The target was the rubrerythrin diiron-binding domain-containing protein from Atribacteria bacterium.

Target sequence: MSGGVFIGLEKKQIEVIELLAEHEKAISQLYKEYARKFPEQKDFWSKIAEEEIEHASWIFKLRSQAEKGSLYFKEGRFKTEAIKTSLEYVKSQIAEAQNSKISAKNALSVARDLESGLIEKKFFEIFEPDCREIKQVLLNLAAATREHYNRIEKAWNNKIKF

Starting minibinder sequence: MKLTPEERREFSREVLALFRRGAAEAKRLQRAADAIPDEDDPEADALYDAALELVGSAEDLVFDYDLEDDPEAGEIDRRELREAIRLMREAER

Co-folded model of the target and the binder:
Amino acid sequence: MSGGVFIGLEKKQIEVIELLAEHEKAISQLYKEYARKFPEQKDFWSKIAEEEIEHASWIFKLRSQAEKGSLYFKEGRFKTEAIKTSLEYVKSQIAEAQNSKISAKNALSVARDLESGLIEKKFFEIFEPDCREIKQVLLNLAAATREHYNRIEKAWNNKIKF
Amino acid sequence: MKLTPEERREFSREVLALFRRGAAEAKRLQRAADAIPDEDDPEADALYDAALELVGSAEDLVFDYDLEDDPEAGEIDRRELREAIRLMREAER
């Protein structure tokens, strides 16, 4: 049943790509809230927030590759409910930043979780690229996540003067 | 012990619910750490680290055991899954 299953599989792949892009946009929004709330750290949070929007655009470009059949998921690795649940967590932290007193240390703690999380590290590994361009995008996303984690961990451990 | 399709859906829903509870508990721990006046107090650091570990464990559980869309999940041992859930609930405390 290749036609029916293939169409259903393509729709699921696109849903996952859109959810991942939305997840990156939500993280960007959270970091923008931190930039507003912690003016002494504004450049730190704004820079990372801008990079998360760029990551969202890279992920969204994979959508056309999935439509062409040039990118597909390894069997059994869609994880849409896991992504949705993580997105709910990010949105709840946006609300916390907007509506509650939180410390700059709390913000760094949340960022540590998000940048070390399986969503940021593992979901790019579920794609099976058909070409070098797609593979390079996935490698760039993984490296960018690792760099963000390193910057946040450094801030956490060294209490960086902003 | 293999899981039936209905058991897979039921455990997947339970695992997702545990994640939501774990995320809520992590927020509680972060607020408790924020309430400690000295932000360099080791107890505040411990609470932040516990929140990070709790969310990380919850993500591992959801990622490994979100079975709804995983056609290869048929060989998951019920004992192993129950142990993972037990460890997550214990980490919540």

All structures and effects on binding were predicted by computer rather than measured.

The first variant carried Asp45Ile in the binder's second helix, where the aspartate formed a salt bridge with target Lys105. Incorporating it was predicted to reduce affinity sharply, so the starting design remained the incumbent. No reliable binding pose emerged. Isoleucine cannot pair with a lysine's charge, and losing that pairing was the likely cost.

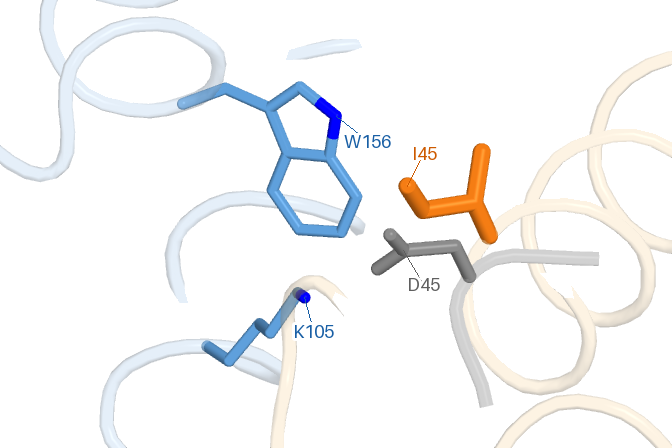
Asp45Ile beside target Lys105 and Trp156, with the old side chain gray, the new one orange and target residues blue. Throughout, dashed lines are the polar contacts of just the one model drawn; only those that persist from model to model count as bonds in the text.

Next came Arg31Lys, at a first-helix residue that bridged to target Glu96, and Val62Ala, at a loop residue resting on target Ala82. After these changes, the binder was expected to bind far more loosely, and it could not be placed with confidence. Both side chains became shorter and may have fallen short of their partners, but their effects could not be separated.

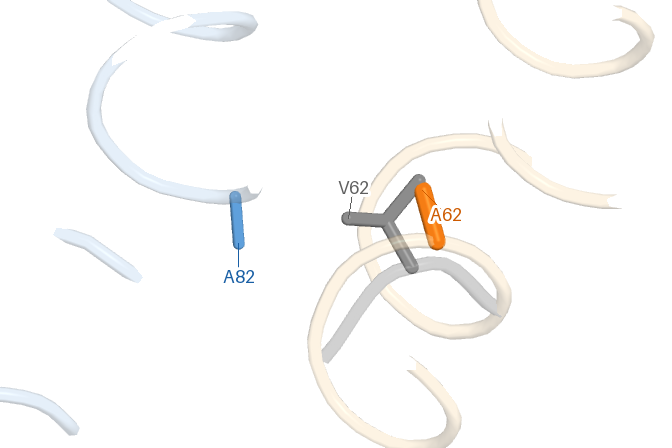
Val62Ala beside target Ala82.

Val55Phe changed a second-helix residue lying against target Tyr89 and Asp113. The predicted affinity it conferred exceeded that of the incumbent, and it was carried forward. The ring kept both partners, probably covering them more fully than valine had. Nearby, binder Gln30 switched its hydrogen bond from target Gln93 to Ser109, while binder Lys27 settled against target Gln93.

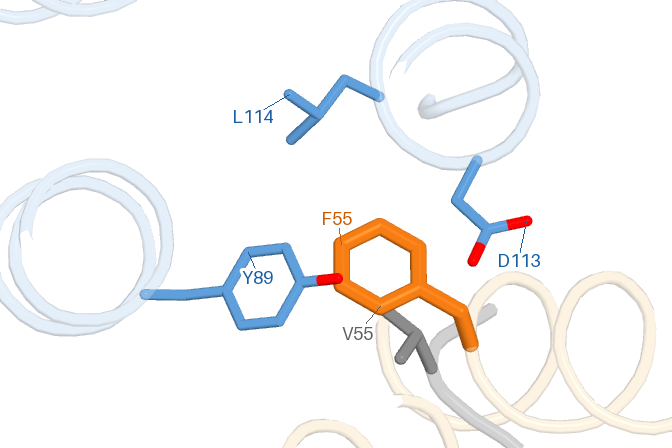
Val55Phe with target Tyr89, Asp113 and Leu114.

Arg31Gln and Asp34His came together in the first helix. Arg31 now only grazed target Glu96 and Asn106, whereas Asp34 hydrogen-bonded to target Asn106 and to both the backbone and side chain of Ser103. Incorporating the pair was predicted to reduce affinity, and it was dropped. Gln31 barely reached target Glu96. His34 lay against target Ile102 and Ser103 but kept only the hydrogen bond to the serine side chain, suggesting that a compact carboxylate suited this polar site better.

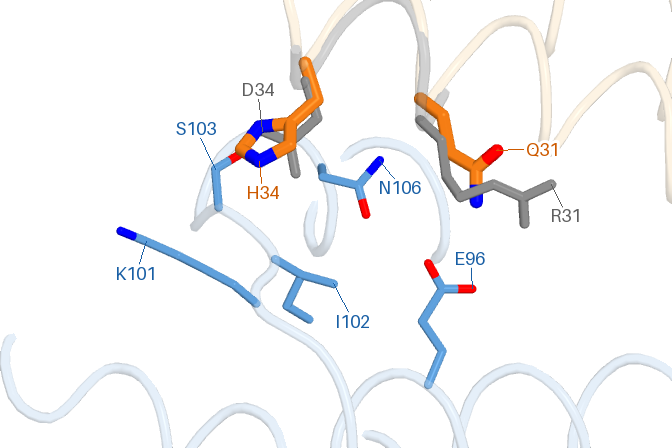
Asp34His and Arg31Gln with target Glu96, Ile102, Ser103 and Asn106.

Another variant combined Leu52Tyr in the second helix with Asp70Asn in a loop. The leucine lay against target Arg112 and Asp113, and the aspartate paired with target Arg77. After both changes, the binder was modelled as binding much more loosely, with no dependable pose. Crowding by the ring or loss of the salt bridge could have been responsible.

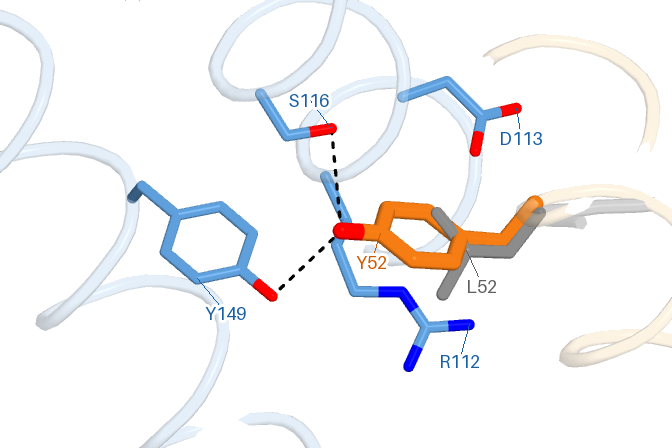
Leu52Tyr with target Arg112, Asp113, Ser116 and Tyr149.

Asp45Trp replaced the partner of target Lys105, while Phe63Asp replaced a loop residue that touched target Phe123 and hydrogen-bonded through its backbone to target Lys79. The computed affinity of this pair trailed the incumbent's by a wide margin, and the pose was uncertain. Removing Asp45 may again have hurt, as may putting a charge in place of an aromatic contact.

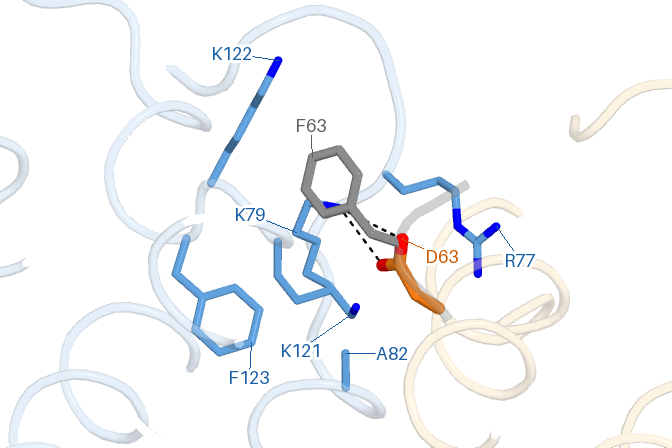
Phe63Asp with target Lys79, Lys121, Lys122 and Phe123.

Ala23Leu, where the first helix met target Tyr89, came with Asp64Ser, at a loop residue that just brushed target Arg77. Incorporating them was predicted to weaken binding greatly, and no trustworthy complex resulted. Since Asp64 made so little contact, a leucine too bulky for its space seemed the likelier cause.

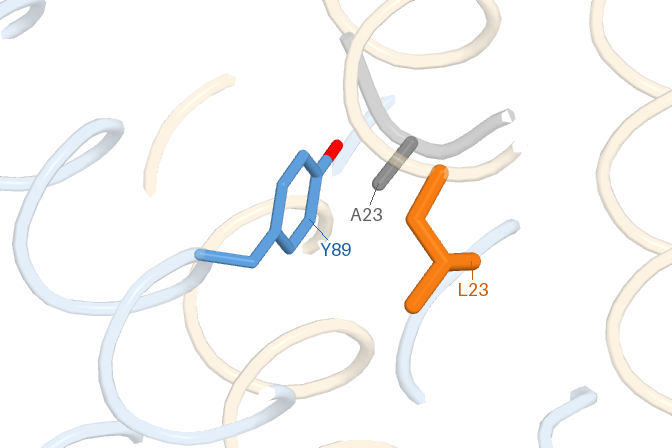
Ala23Leu beside target Tyr89.

Glu59Pro altered a loop residue resting on target Gly117, and Glu92Leu a fourth-helix residue with no steady target contact. After these changes, the binder was expected to bind tighter, and both joined Phe55 in the incumbent. Neither new side chain held on to the target, but the pose shifted. Binder Arg20 traded target Glu88 for Glu81, binder Phe19 reached target Ala82, and binder Ala23 left target Tyr89. Proline may have stiffened the loop favorably, though direct contacts did not explain the gain and neither change was tested alone.

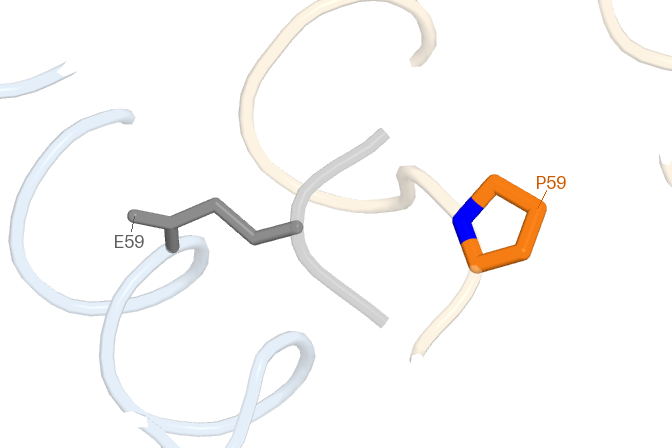
Glu59Pro, with no target residue near enough to be drawn.

Leu52Lys, at the leucine lying against target Arg112 and Asp113, was paired with Leu61Arg, at a loop residue that skimmed target Arg77 and Lys79. The predicted affinity they conferred far exceeded that of the incumbent, and both were kept. Lys52 preserved the packing and added a hydrogen bond from its backbone to target Asp113, while Arg61 found no lasting partner. Binder Ser57 and Ala58 also engaged target Lys121 and Glu120, respectively. A flexible chain with a charged tip may suit this charged surface better than leucine or tyrosine, although Arg61 could have helped indirectly.

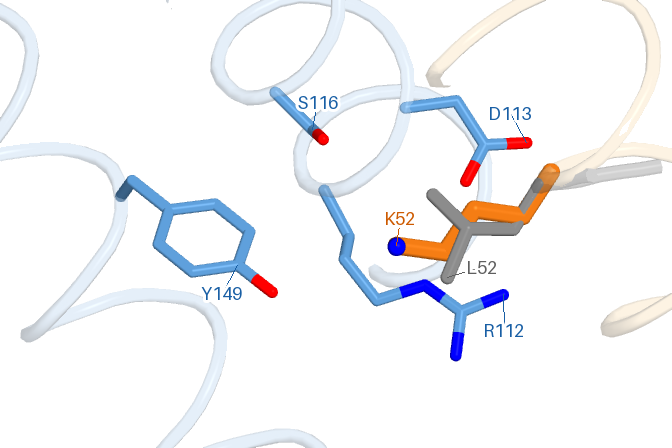
Leu52Lys with target Arg112, Asp113, Ser116 and Tyr149.

Gln30Arg changed a first-helix residue that by then hydrogen-bonded to target Tyr89, Gln93 and Asp113. Incorporating it was predicted to cut affinity severely. The arginine kept the bond to Tyr89, formed a salt bridge with Asp113 and lay against target Asn106, Ser109 and Val110. However, binder Val15, Phe19 and Arg20 lost their respective contacts with target Phe78, Ala82 and Glu81. The longer side chain apparently gained local contacts at the expense of those farther along the helix.

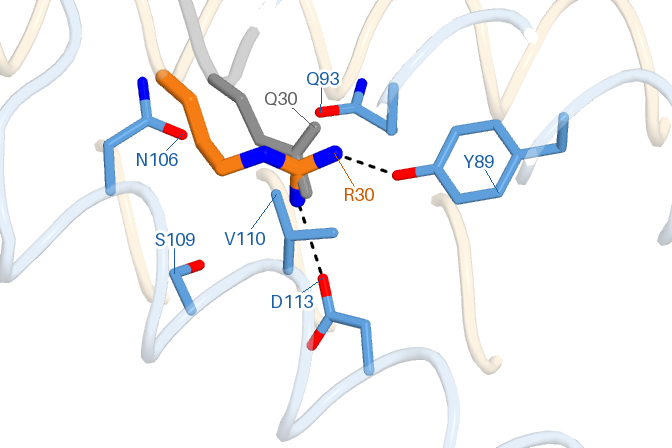
Gln30Arg with target Tyr89, Gln93, Asn106, Ser109, Val110 and Asp113.

Ser12Leu altered a first-helix residue at the very edge of target Phe78. After this change, the binder was expected to bind far more loosely and had no convincing pose. The serine's faint contact offered little explanation, though there may have been no room for leucine.

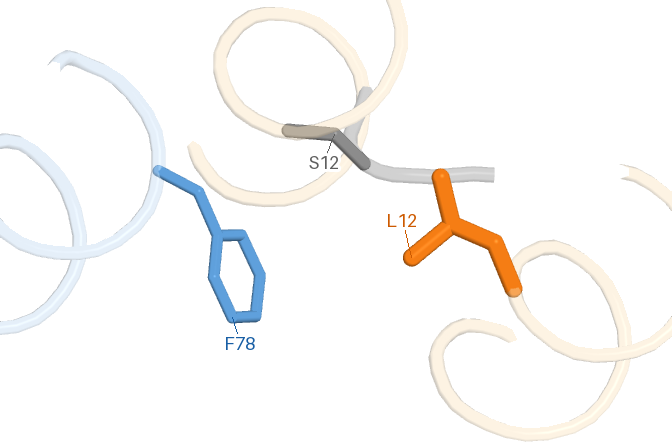
Ser12Leu beside target Phe78.

Lys27Asn and Asp45Val followed. Lys27 hydrogen-bonded to target Ser92 and lay along Glu96, while Asp45 still paired with target Lys105. The computed affinity of this variant fell far below the incumbent's, and its placement was unreliable. Asparagine may have been too short, but losing the Asp45 salt bridge could have sufficed.

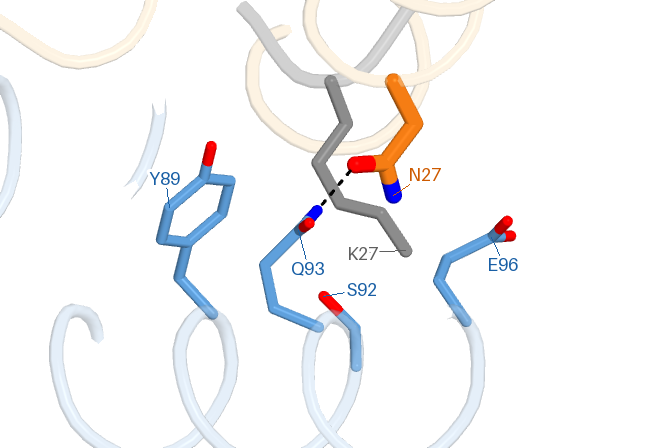
Lys27Asn with target Tyr89, Ser92, Gln93 and Glu96.

Asp66Trp came with Glu72Gln. The loop aspartate nestled against target Glu75, Gly76 and Phe78 and hydrogen-bonded to the target backbone at Gly76 and Lys79, while the third-helix glutamate bridged to target Lys74. Incorporating both changes was predicted to reduce affinity greatly. Trp66 retained only the Phe78 contact, and Gln72 had no steady partner. The large ring probably could not make up for the lost polar interactions.

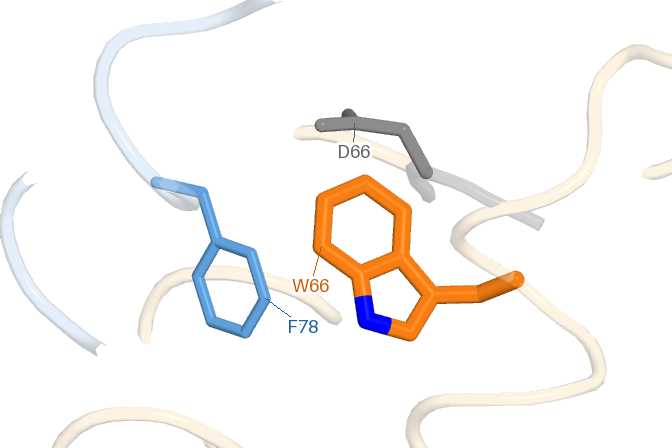
Asp66Trp beside target Phe78.

Asp66Glu lengthened that same backbone-binding aspartate by one methylene. After this change alone, the binder was modelled as binding far more loosely. Glu66 made no stable contact, and binder Tyr48, Lys52 and Gly56 lost their backbone hydrogen bonds to the target. With the charge unchanged, the site seemed to depend on aspartate's exact reach, which would also fit the tryptophan result.

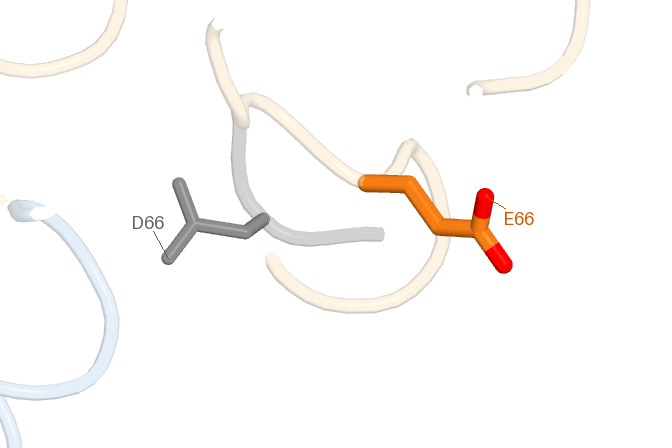
Asp66Glu, with no target residue near enough to be drawn.

Val15Thr changed a first-helix contact with target Phe78, and Asp40Val a loop residue paired with target Lys159. The predicted affinity they conferred lagged far behind that of the incumbent, and no pose could be trusted. Adding a hydroxyl to a hydrophobic contact and deleting a salt bridge were both plausible costs.

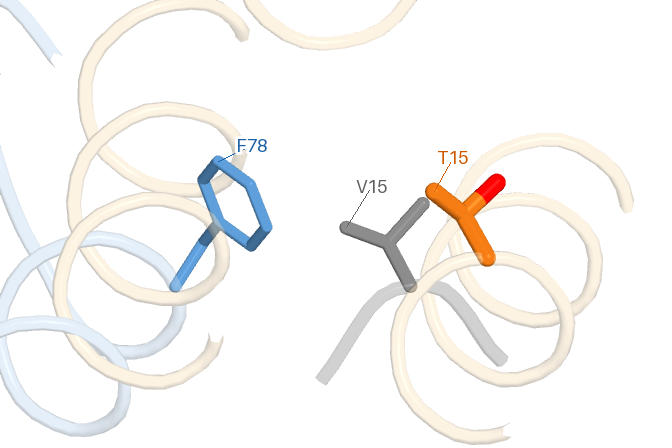
Val15Thr beside target Phe78.

Phe19Ser in the first helix was combined with Gly56Trp in the second. Phe19 lay against target Ala82, Thr85 and Lys121, and the Gly56 backbone hydrogen-bonded to target Ser116. Incorporating the pair was predicted to lower affinity steeply. Ser19 scarcely reached Thr85, while Trp56 met target Gly117 and Lys121 and bonded to the Asp113 backbone. The pose shifted, and binder Val15 and Leu16 came off target Phe78. Removing one ring and inserting another elsewhere probably unseated the first helix.

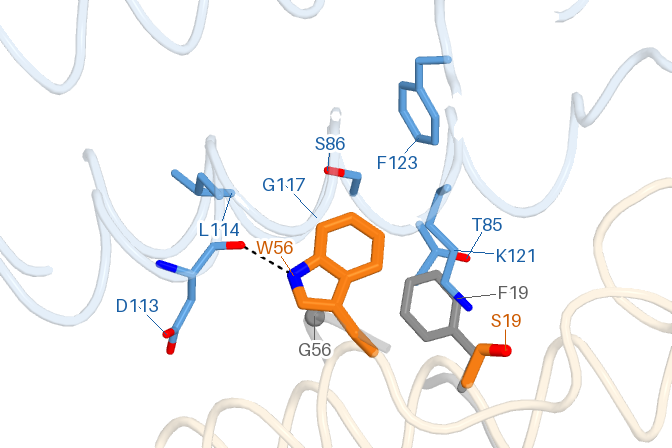
Gly56Trp and Phe19Ser with target Thr85, Asp113, Gly117 and Lys121.

The best design overall carried Val55Phe, Glu59Pro, Glu92Leu, Leu52Lys and Leu61Arg. It was predicted to bind far better than the start, with a confidently modelled interface.

Final sequence: MKLTPEERREFSREVLALFRRGAAEAKRLQRAADAIPDEDDPEADALYDAAKELFGSAPDRVFDYDLEDDPEAGEIDRRELREAIRLMREALR

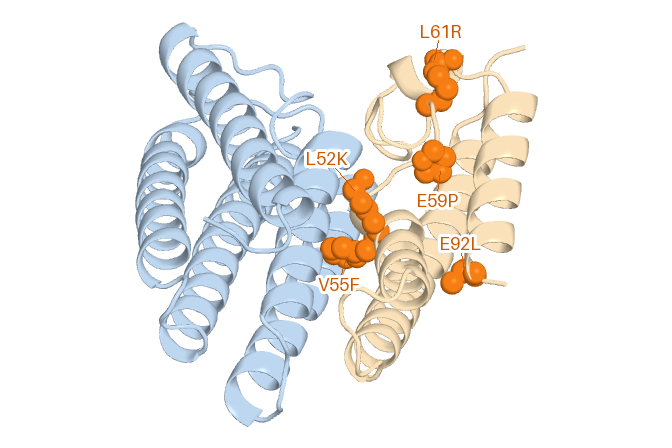
The final complex, with the target pale blue, the binder pale orange and side chains that differ from the start as orange spheres.

The predictions favored a binder with hydrophobic Val15, Leu16 and Phe19 over the target's Phe78, Ala82 and Thr85 patch, and an aromatic Phe55 against target Tyr89, Asp113 and Leu114. Binder Tyr48 covered target Lys105 and Trp156, though it was never varied. Among polar binder residues, single changes supported Gln30 for hydrogen bonding, Asp45 opposite target Lys105, and the short Asp66 against the target backbone. Paired changes gave less direct support to binder Asp34 at target Ser103, Asp40 at target Lys159, a flexible Lys52 and a loop Pro59. The predictions argued against hydrophobic replacements for salt-bridging aspartates, and against longer side chains at binder positions 12, 30 and 66, even when these kept the charge or added local contacts.